The binder covers a mostly helical surface of a Myb-like domain-containing protein from Diversispora, where methionine, leucine and tyrosine side chains lie among glutamates and asparagines. It is an 82-residue minibinder that meets this target with its first and third helices. All structures and binding outcomes here are computed predictions, with nothing measured experimentally.

Target sequence: MYEENLLRDILIKEIKTEKRTSEINWNDVLSKFKGKGGNRDKKALQERYRNYIHPKVYVLGERKRYLFSKEQIYSIIYQKENNEKIGWKDIADNLNEMIDMENELNKANMENKLPRCTPNQVKNKYNTIMSIIKIEETEEIKEMEKIEEIKEMEKIDKMKIGYIL

Starting binder: MNRAEFERRLKRLLDRVRAAADILAEGGSVELARRMLDDIERDFDRLEEDVLRSGDRYMMGKYILGKHVHDSVMRQADAAAQ

This is the structural model for those sequences.
Amino acid sequence: MYEENLLRDILIKEIKTEKRTSEINWNDVLSKFKGKGGNRDKKALQERYRNYIHPKVYVLGERKRYLFSKEQIYSIIYQKENNEKIGWKDIADNLNEMIDMENELNKANMENKLPRCTPNQVKNKYNTIMSIIKIEETEEIKEMEKIEEIKEMEKIDKMKIGYIL
Amino acid sequence: MNRAEFERRLKRLLDRVRAAADILAEGGSVELARRMLDDIERDFDRLEEDVLRSGDRYMMGKYILGKHVHDSVMRQADAAAQ
């Protein structure tokens, strides 16, 4: 949250002019970002702009970045794995029903209300998670050729990889 | 258990969680709310067993969301007891 706001502040002009990622001097942005206490590499900043800041300037420029909880992440994975036909809207509706209930039941903390999510946010999160899991599986497979636990890991693979995230 | 049956059981559990949360919000007995949430948790455990037996990942996904709501209210009750 703090680092995303810092990045948005540095990129105010570029956001306003809708510059493409390739049109931005990322070495300069990184220098400013780190000078103000940021702790990310250049690739992370570029990906953040491309995927969350630039494509959403008109729709999400006034909205906070959505952070999914661990439980929401597991739920997204479980629902999608069970039914390839399930739509991202259906998954978002299920999450939002419970978000609304949690907000209702936590009335004393009105300042920390959880935002509802969109179908695109759910889809993007799922794809990010699957990309991370695939990378971790590849690294684990390279080492597990030496370890007799591969059979157990295959059983866990589809469901329990979510625990690591 | 089919999905309609699951939805009814989950809804009933969450309605009971709401009742406990209302007690906390109105300044009622924290001990009563905690006892209610403990009873509800046992019923969530029974629901989880039936969901696992069904093998239905969709039910598991929704179960996780509902259980999280219960755990959130339990944390509120624990904080109020301090």

Each step mutates the incumbent, the best design so far, and is judged against it. Residues belong to the binder unless identified as the target's.

Should Arg57→Lys/Lys62→Phe/Ser72→Thr be a priority to make? In helix 3, Arg57 rests against target Tyr78 and Asn82, Lys62 touches target Asn94, and Ser72 hydrogen-bonds to target Glu102.

No; predicted binding falls sharply. The variant cannot be placed reliably on the target, and no single mutation can be blamed.

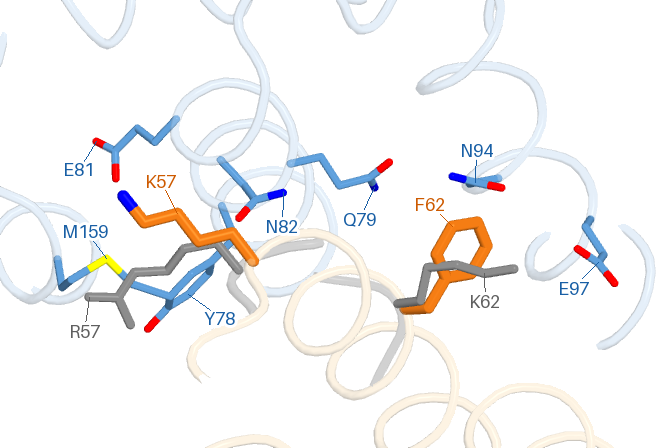
Arg57→Lys and Lys62→Phe are overlaid on the earlier pose, with old side chains gray, new ones orange, and target residues including Tyr78, Asn82 and Asn94 blue. Throughout, dashed lines are the polar contacts of just the one model drawn; a bond that most other predictions lack is treated as absent in the text.

Would you keep or drop Arg18→Val/Lys62→His/Ile64→Val? Arg18, in helix 1, forms a salt bridge with target Glu104 and leans on target Leu105. Lys62 meets target Asn94, and Ile64 contacts target Glu71 and Tyr78.

Drop it; modelled binding suffers badly. No dependable complex emerges. Valine cannot form the salt bridge, but the three effects are not separable here.

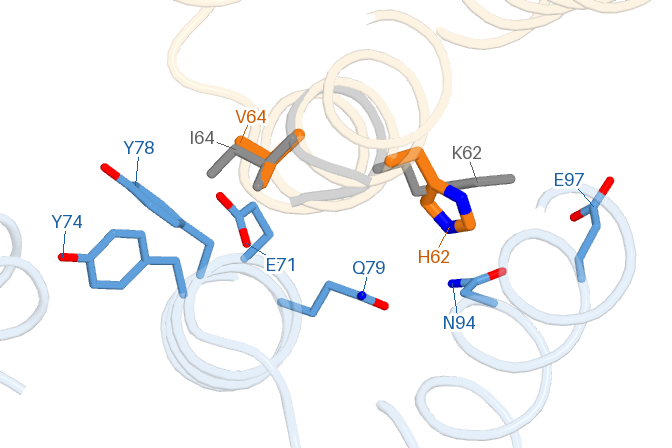
Ile64→Val and Lys62→His are overlaid on the earlier pose near target Glu71, Tyr78 and Asn94.

Does Arg18→Lys, which retains the positive charge beside target Glu104 and Leu105, impair predicted binding?

Yes, predicted binding is impaired. Lysine lies against target Met101 and Leu105, but the salt bridge is gone. Charge alone seems insufficient: arginine's longer reach and broad guanidinium group probably make the pairing possible.

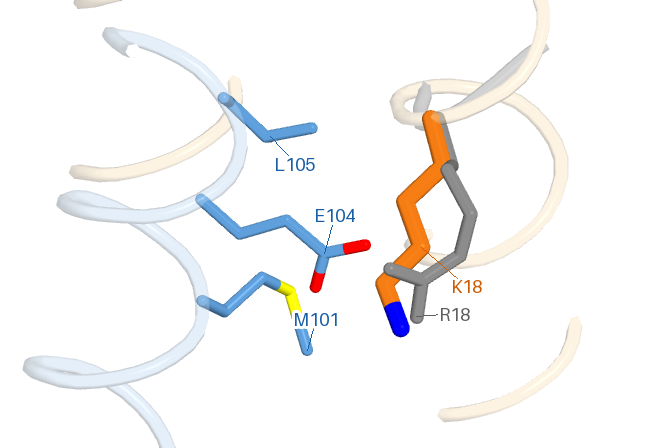
Arg18→Lys is shown in the new pose with target Met101, Glu104 and Leu105.

Leu65, in helix 3, nestles among target Gln72, Ser75, Asn94, Leu95 and Met98. Is weaker binding predicted for Leu65→Met?

Yes, much weaker binding is predicted, and the binder's placement becomes uncertain. Both residues are hydrophobic, so this pocket may prefer leucine's compact, branched shape to a longer, flexible chain.

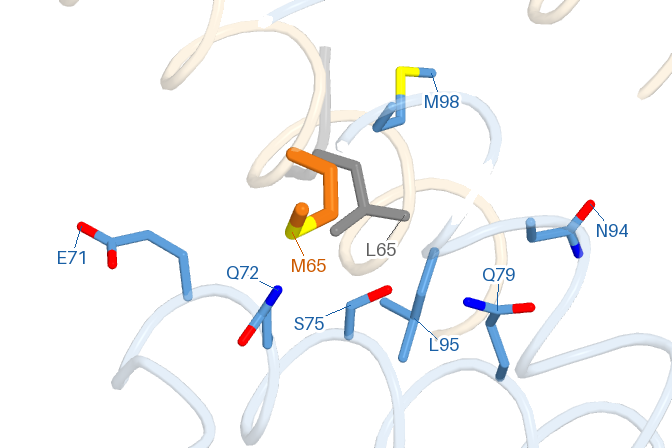
Leu65→Met appears among target Gln72, Ser75, Asn94, Leu95 and Met98.

One turn along, Val69 sits against target Met98 and Met101. Is Val69→His better than the incumbent, worse, or the same?

Far worse, by prediction, with no trustworthy bound arrangement. A larger, polar ring is probably a poor match for two greasy methionines.

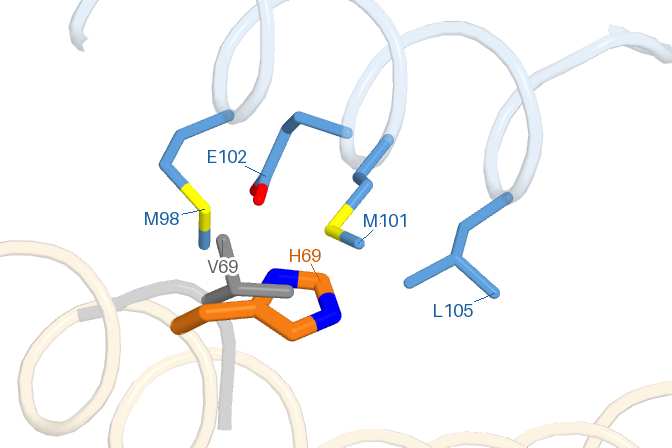
Val69→His is shown beside target Met98, Met101, Glu102 and Leu105.

Does Arg18→Ile, replacing the partner of target Glu104 and Leu105 with a hydrophobic residue, deserve priority?

No; computed binding drops steeply, and no reliable complex is found. Isoleucine offers neither charge nor length, which may be why it fares worse than lysine.

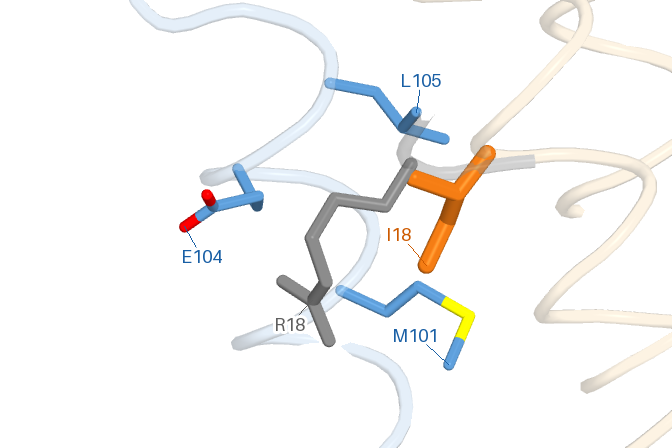
Arg18→Ile appears with target Met101, Glu104 and Leu105.

Val17, in helix 1, only grazes target Leu105. Is Val17→Arg worth keeping?

Drop it; predicted binding suffers greatly, leaving the binder without a clear docking position. So slight an original contact does not explain so large a loss.

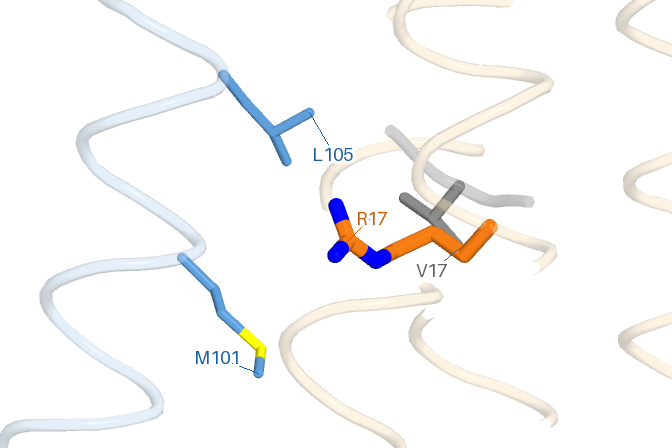
Val17→Arg is shown near target Met101 and Leu105.

Tyr58, early in helix 3, lies against target Gln79 and Ile86. Does Tyr58→Glu impair modelled binding?

No, it improves predicted binding, and the variant becomes the incumbent. Glutamate keeps the contact with target Ile86 and hydrogen-bonds to target Asn83, both loop residues. A carboxylate readily accepts a bond from an asparagine amide, and this link to the loop plausibly supplies the gain.

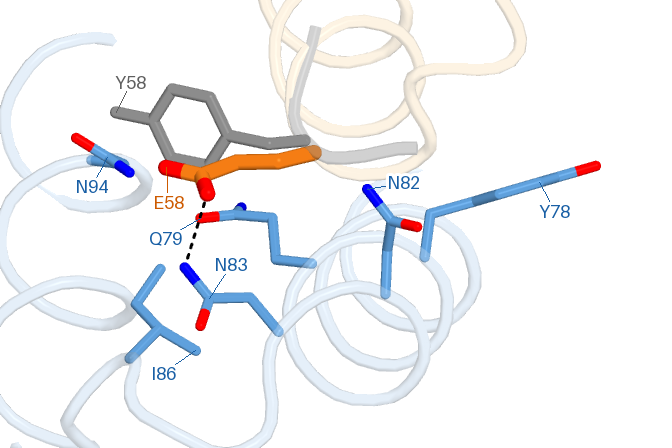
Tyr58→Glu appears with target Gln79, Asn83 and Ile86.

With Glu58 now reaching target Asn83 and Ile86, is Glu58→Asp expected to bind less well?

Yes, far weaker binding is expected. The model no longer settles on a convincing complex. Aspartate has the same charge but is one carbon shorter, so it may fail to reach the loop.

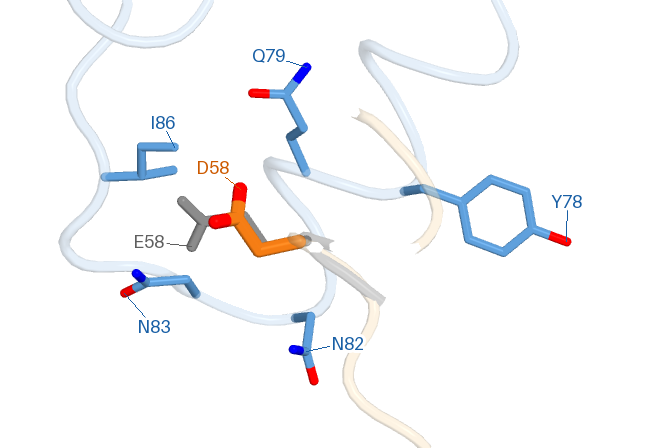
Glu58→Asp is overlaid on the earlier pose near target Gln79, Asn83 and Ile86.

In the incumbent, Arg57 touches target Tyr78 and forms a salt bridge with target Glu81. Is Arg57→Thr better, worse, or the same?

Better in the prediction, so it is carried forward alongside Glu58. Threonine fits against target Tyr78 and Glu81 and hydrogen-bonds to the backbone of both, while Ile64 picks up target Tyr74. A short hydroxyl-bearing residue gripping the main chain may anchor this end more firmly than a flexible salt bridge.

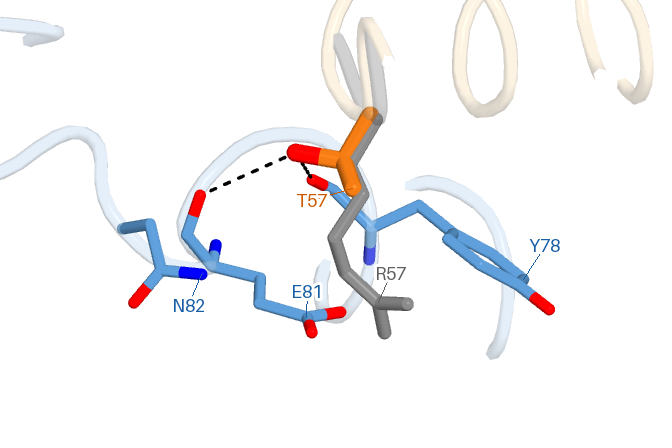
Arg57→Thr is shown with target Tyr78, Glu81 and Asn82.

His68 rests on target Glu71 from the middle of helix 3. Should His68→Pro be prioritized?

No; predicted binding falls a long way, and the bound geometry is unresolved. Proline lacks the backbone amide hydrogen that a helix needs and probably distorts the segment carrying most of the interface.

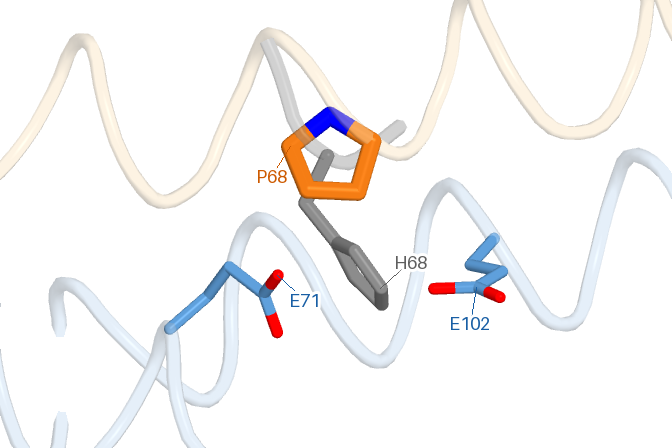
His68→Pro appears with target Glu71 and Glu102.

Would you keep or drop Ala19→Asp/Asp39→Ala/Glu58→Tyr? Ala19 in helix 1 and Asp39 in helix 2 have no lasting target contact, while Glu58 bonds to target Asn83 and touches target Ile86.

Keep it; modelled binding improves, and all three mutations enter the incumbent. The restored tyrosine lies against target Gln79 and Ile86 and now hydrogen-bonds to target Asn94. Arg3 and Thr57 both gain bonds to target Asn83, while Asp19 and Ala39 stay out of the interface. Tyrosine may suit position 58 once other residues hold the loop, but the two accompanying mutations could also contribute.

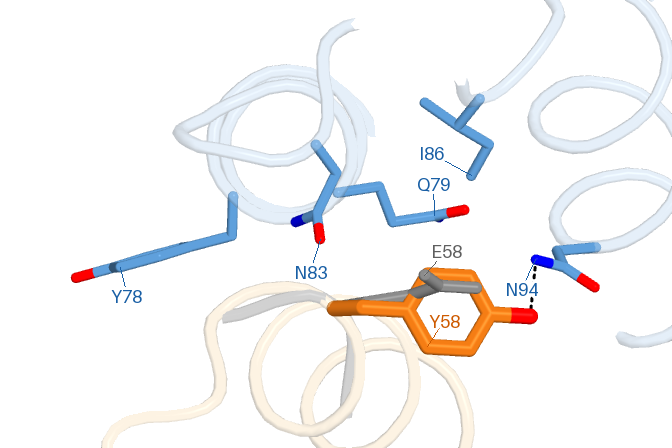
Glu58→Tyr is shown with target Gln79, Asn83, Ile86 and Asn94.

Arg12, in helix 1, makes no persistent contact with the target. Does reversing its charge with Arg12→Glu impair computed binding?

No; predicted binding is left about intact, and the incumbent stays. Glutamate does not engage the target either, which likely explains the tolerance.

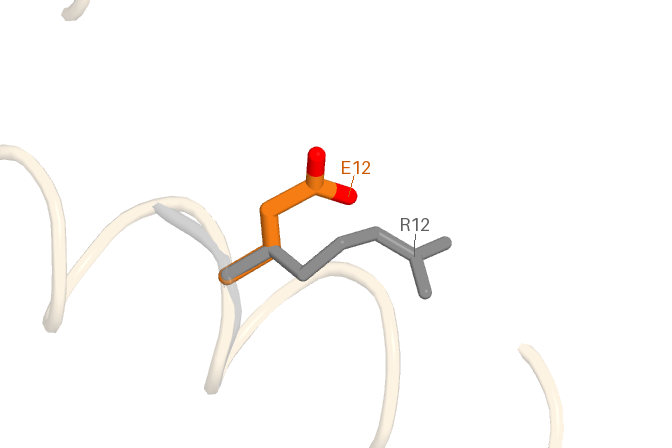
Arg12→Glu is shown in the new pose, with no target residue close enough to draw.

Is weaker binding predicted for Thr57→Arg/Leu65→Met/Ala79→Arg? Thr57 bonds to target Tyr78, Glu81 and Asn83, Leu65 occupies the pocket by target Leu95 and Met98, and Ala79, late in helix 3, has no regular target partner.

Yes, a severe loss is predicted, with no credible placement of the binder. Methionine at 65 was very damaging alone and arginine at 57 was inferior to threonine, so both are suspects. The effect of Arg79 is unknown.

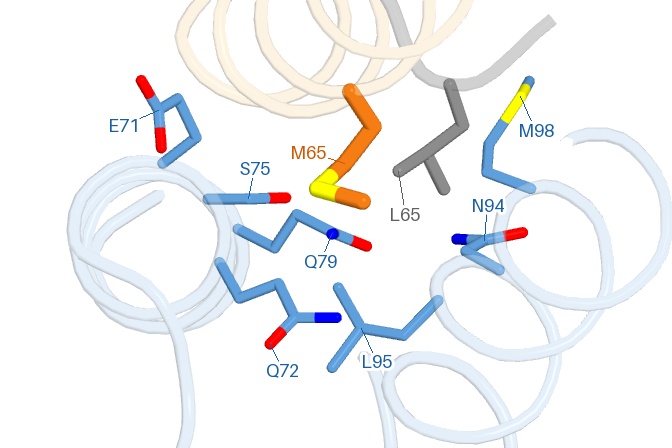
Leu65→Met is shown amid target Gln72, Ser75, Leu95 and Met98.

Is Leu65→Phe, in that same pocket lined by target Ser75, Asn94, Leu95 and Met98, better, worse, or the same?

Much worse, as computed, and the complex is again ill-defined. The ring is probably too bulky. Together with methionine, it suggests that shape matters here as well as hydrophobicity.

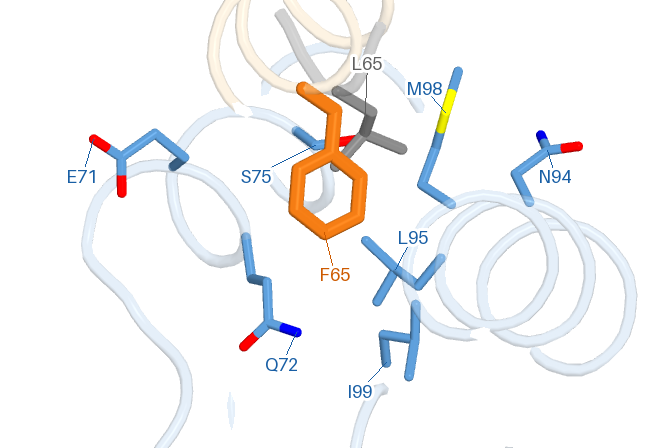
Leu65→Phe appears among target Ser75, Asn94, Leu95, Met98 and Ile99.

Thr57 hydrogen-bonds to target Asn83 and to the target backbone at Tyr78 and Glu81. Should the similarly polar Thr57→Asn get priority?

No; predicted binding falls. Asparagine still touches target Tyr78 but makes none of those bonds, and Tyr58 loses target Gln79. The exact placement of threonine's hydroxyl appears to count for more than polarity.

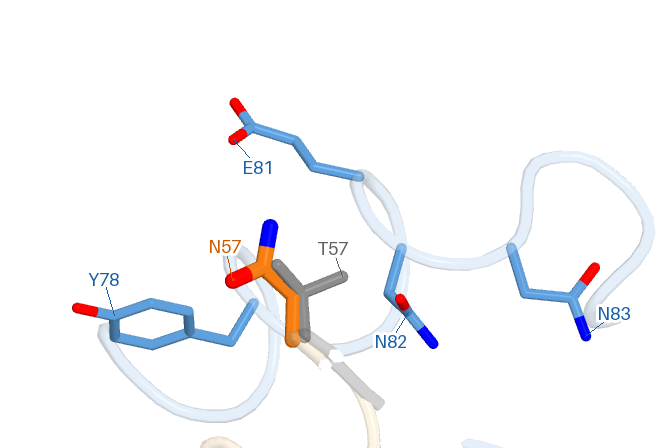
Thr57→Asn is shown with target Tyr78, Glu81, Asn82 and Asn83.

Would you keep Arg3→Met/Ala21→Asn/Ile64→Met? From opposite ends of helix 1, Arg3 bonds to target Asn83 and Ala21 touches target Leu105, while Ile64 meets target Glu71 and Tyr78.

Drop it; computed binding suffers. Met3 loses hold of the target, and Met64 trades target Glu71 for Tyr74 while retaining target Tyr78. Asn21 stays against target Leu105 and adds a bond to its backbone. The losses may outweigh that new bond, though no mutation here is tested alone.

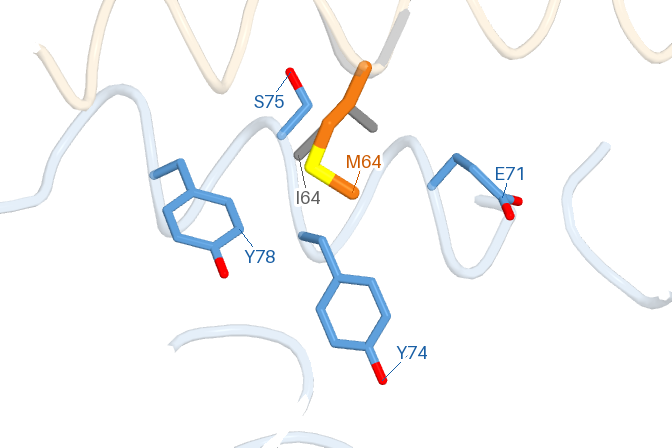
Ile64→Met is shown in the new pose with target Glu71, Tyr74 and Tyr78.

Ser72 touches and hydrogen-bonds to target Glu102. Does Ser72→Lys impair modelled binding?

No; predicted binding is about unchanged, and the incumbent stands. Lysine forms a salt bridge with target Glu102, which Val69 now also touches, but Val73 loses target Leu105. These changes may roughly cancel.

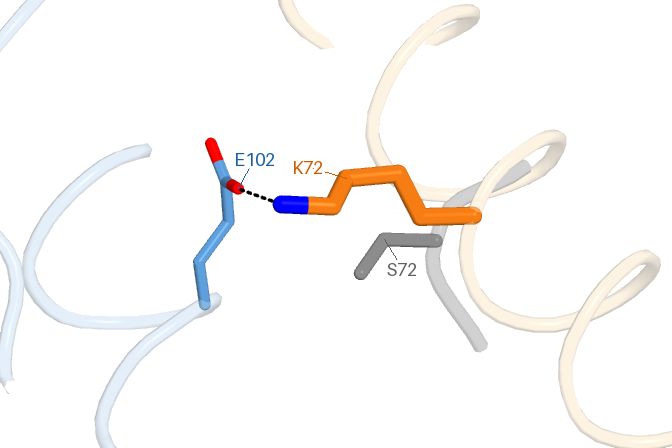
Ser72→Lys appears beside target Glu102.

The best design overall comes from the twelfth step and is predicted to bind far better than the start. It carries Ala19→Asp/Asp39→Ala/Arg57→Thr, with position 58 back at its original tyrosine.

Final binder: MNRAEFERRLKRLLDRVRDAADILAEGGSVELARRMLDAIERDFDRLEEDVLRSGDTYMMGKYILGKHVHDSVMRQADAAAQ

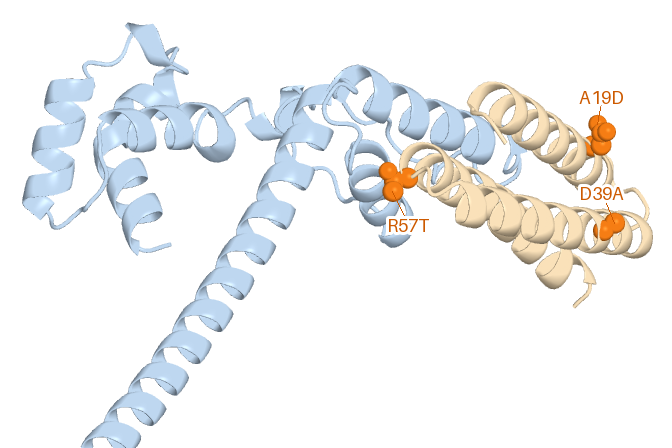
The final complex shows the target in pale blue and the binder in pale orange, with side chains that differ from the start as orange spheres.

For this target, the predictions favor a closely fitted hydrophobic center: leucine at 65 in the pocket by target Leu95 and Met98, and a small nonpolar residue such as valine at 69 against target Met98 and Met101. Leu14 shares those methionines, Met60 and Ile64 cover target Tyr78, and Ala21 and Val73 meet target Leu105, although none of these supporting positions is tested alone.

Around that center, they favor polar side chains of suitable reach: arginine at 18 for target Glu104, and threonine at 57 for the target backbone at Tyr78 and Glu81. Each predicted gain comes with a new hydrogen bond to the target loop spanning Glu81 to Asn83. Position 58 can use glutamate or tyrosine, apparently depending on the rest of the binder, and position 72 accepts serine or lysine opposite target Glu102.

The predictions disfavor methionine or phenylalanine at 65, histidine at 69, arginine at 17 and proline at 68. They also caution against swaps that merely look conservative, since lysine at 18, aspartate at 58 and asparagine at 57 all preserve charge or polarity yet weaken modelled binding.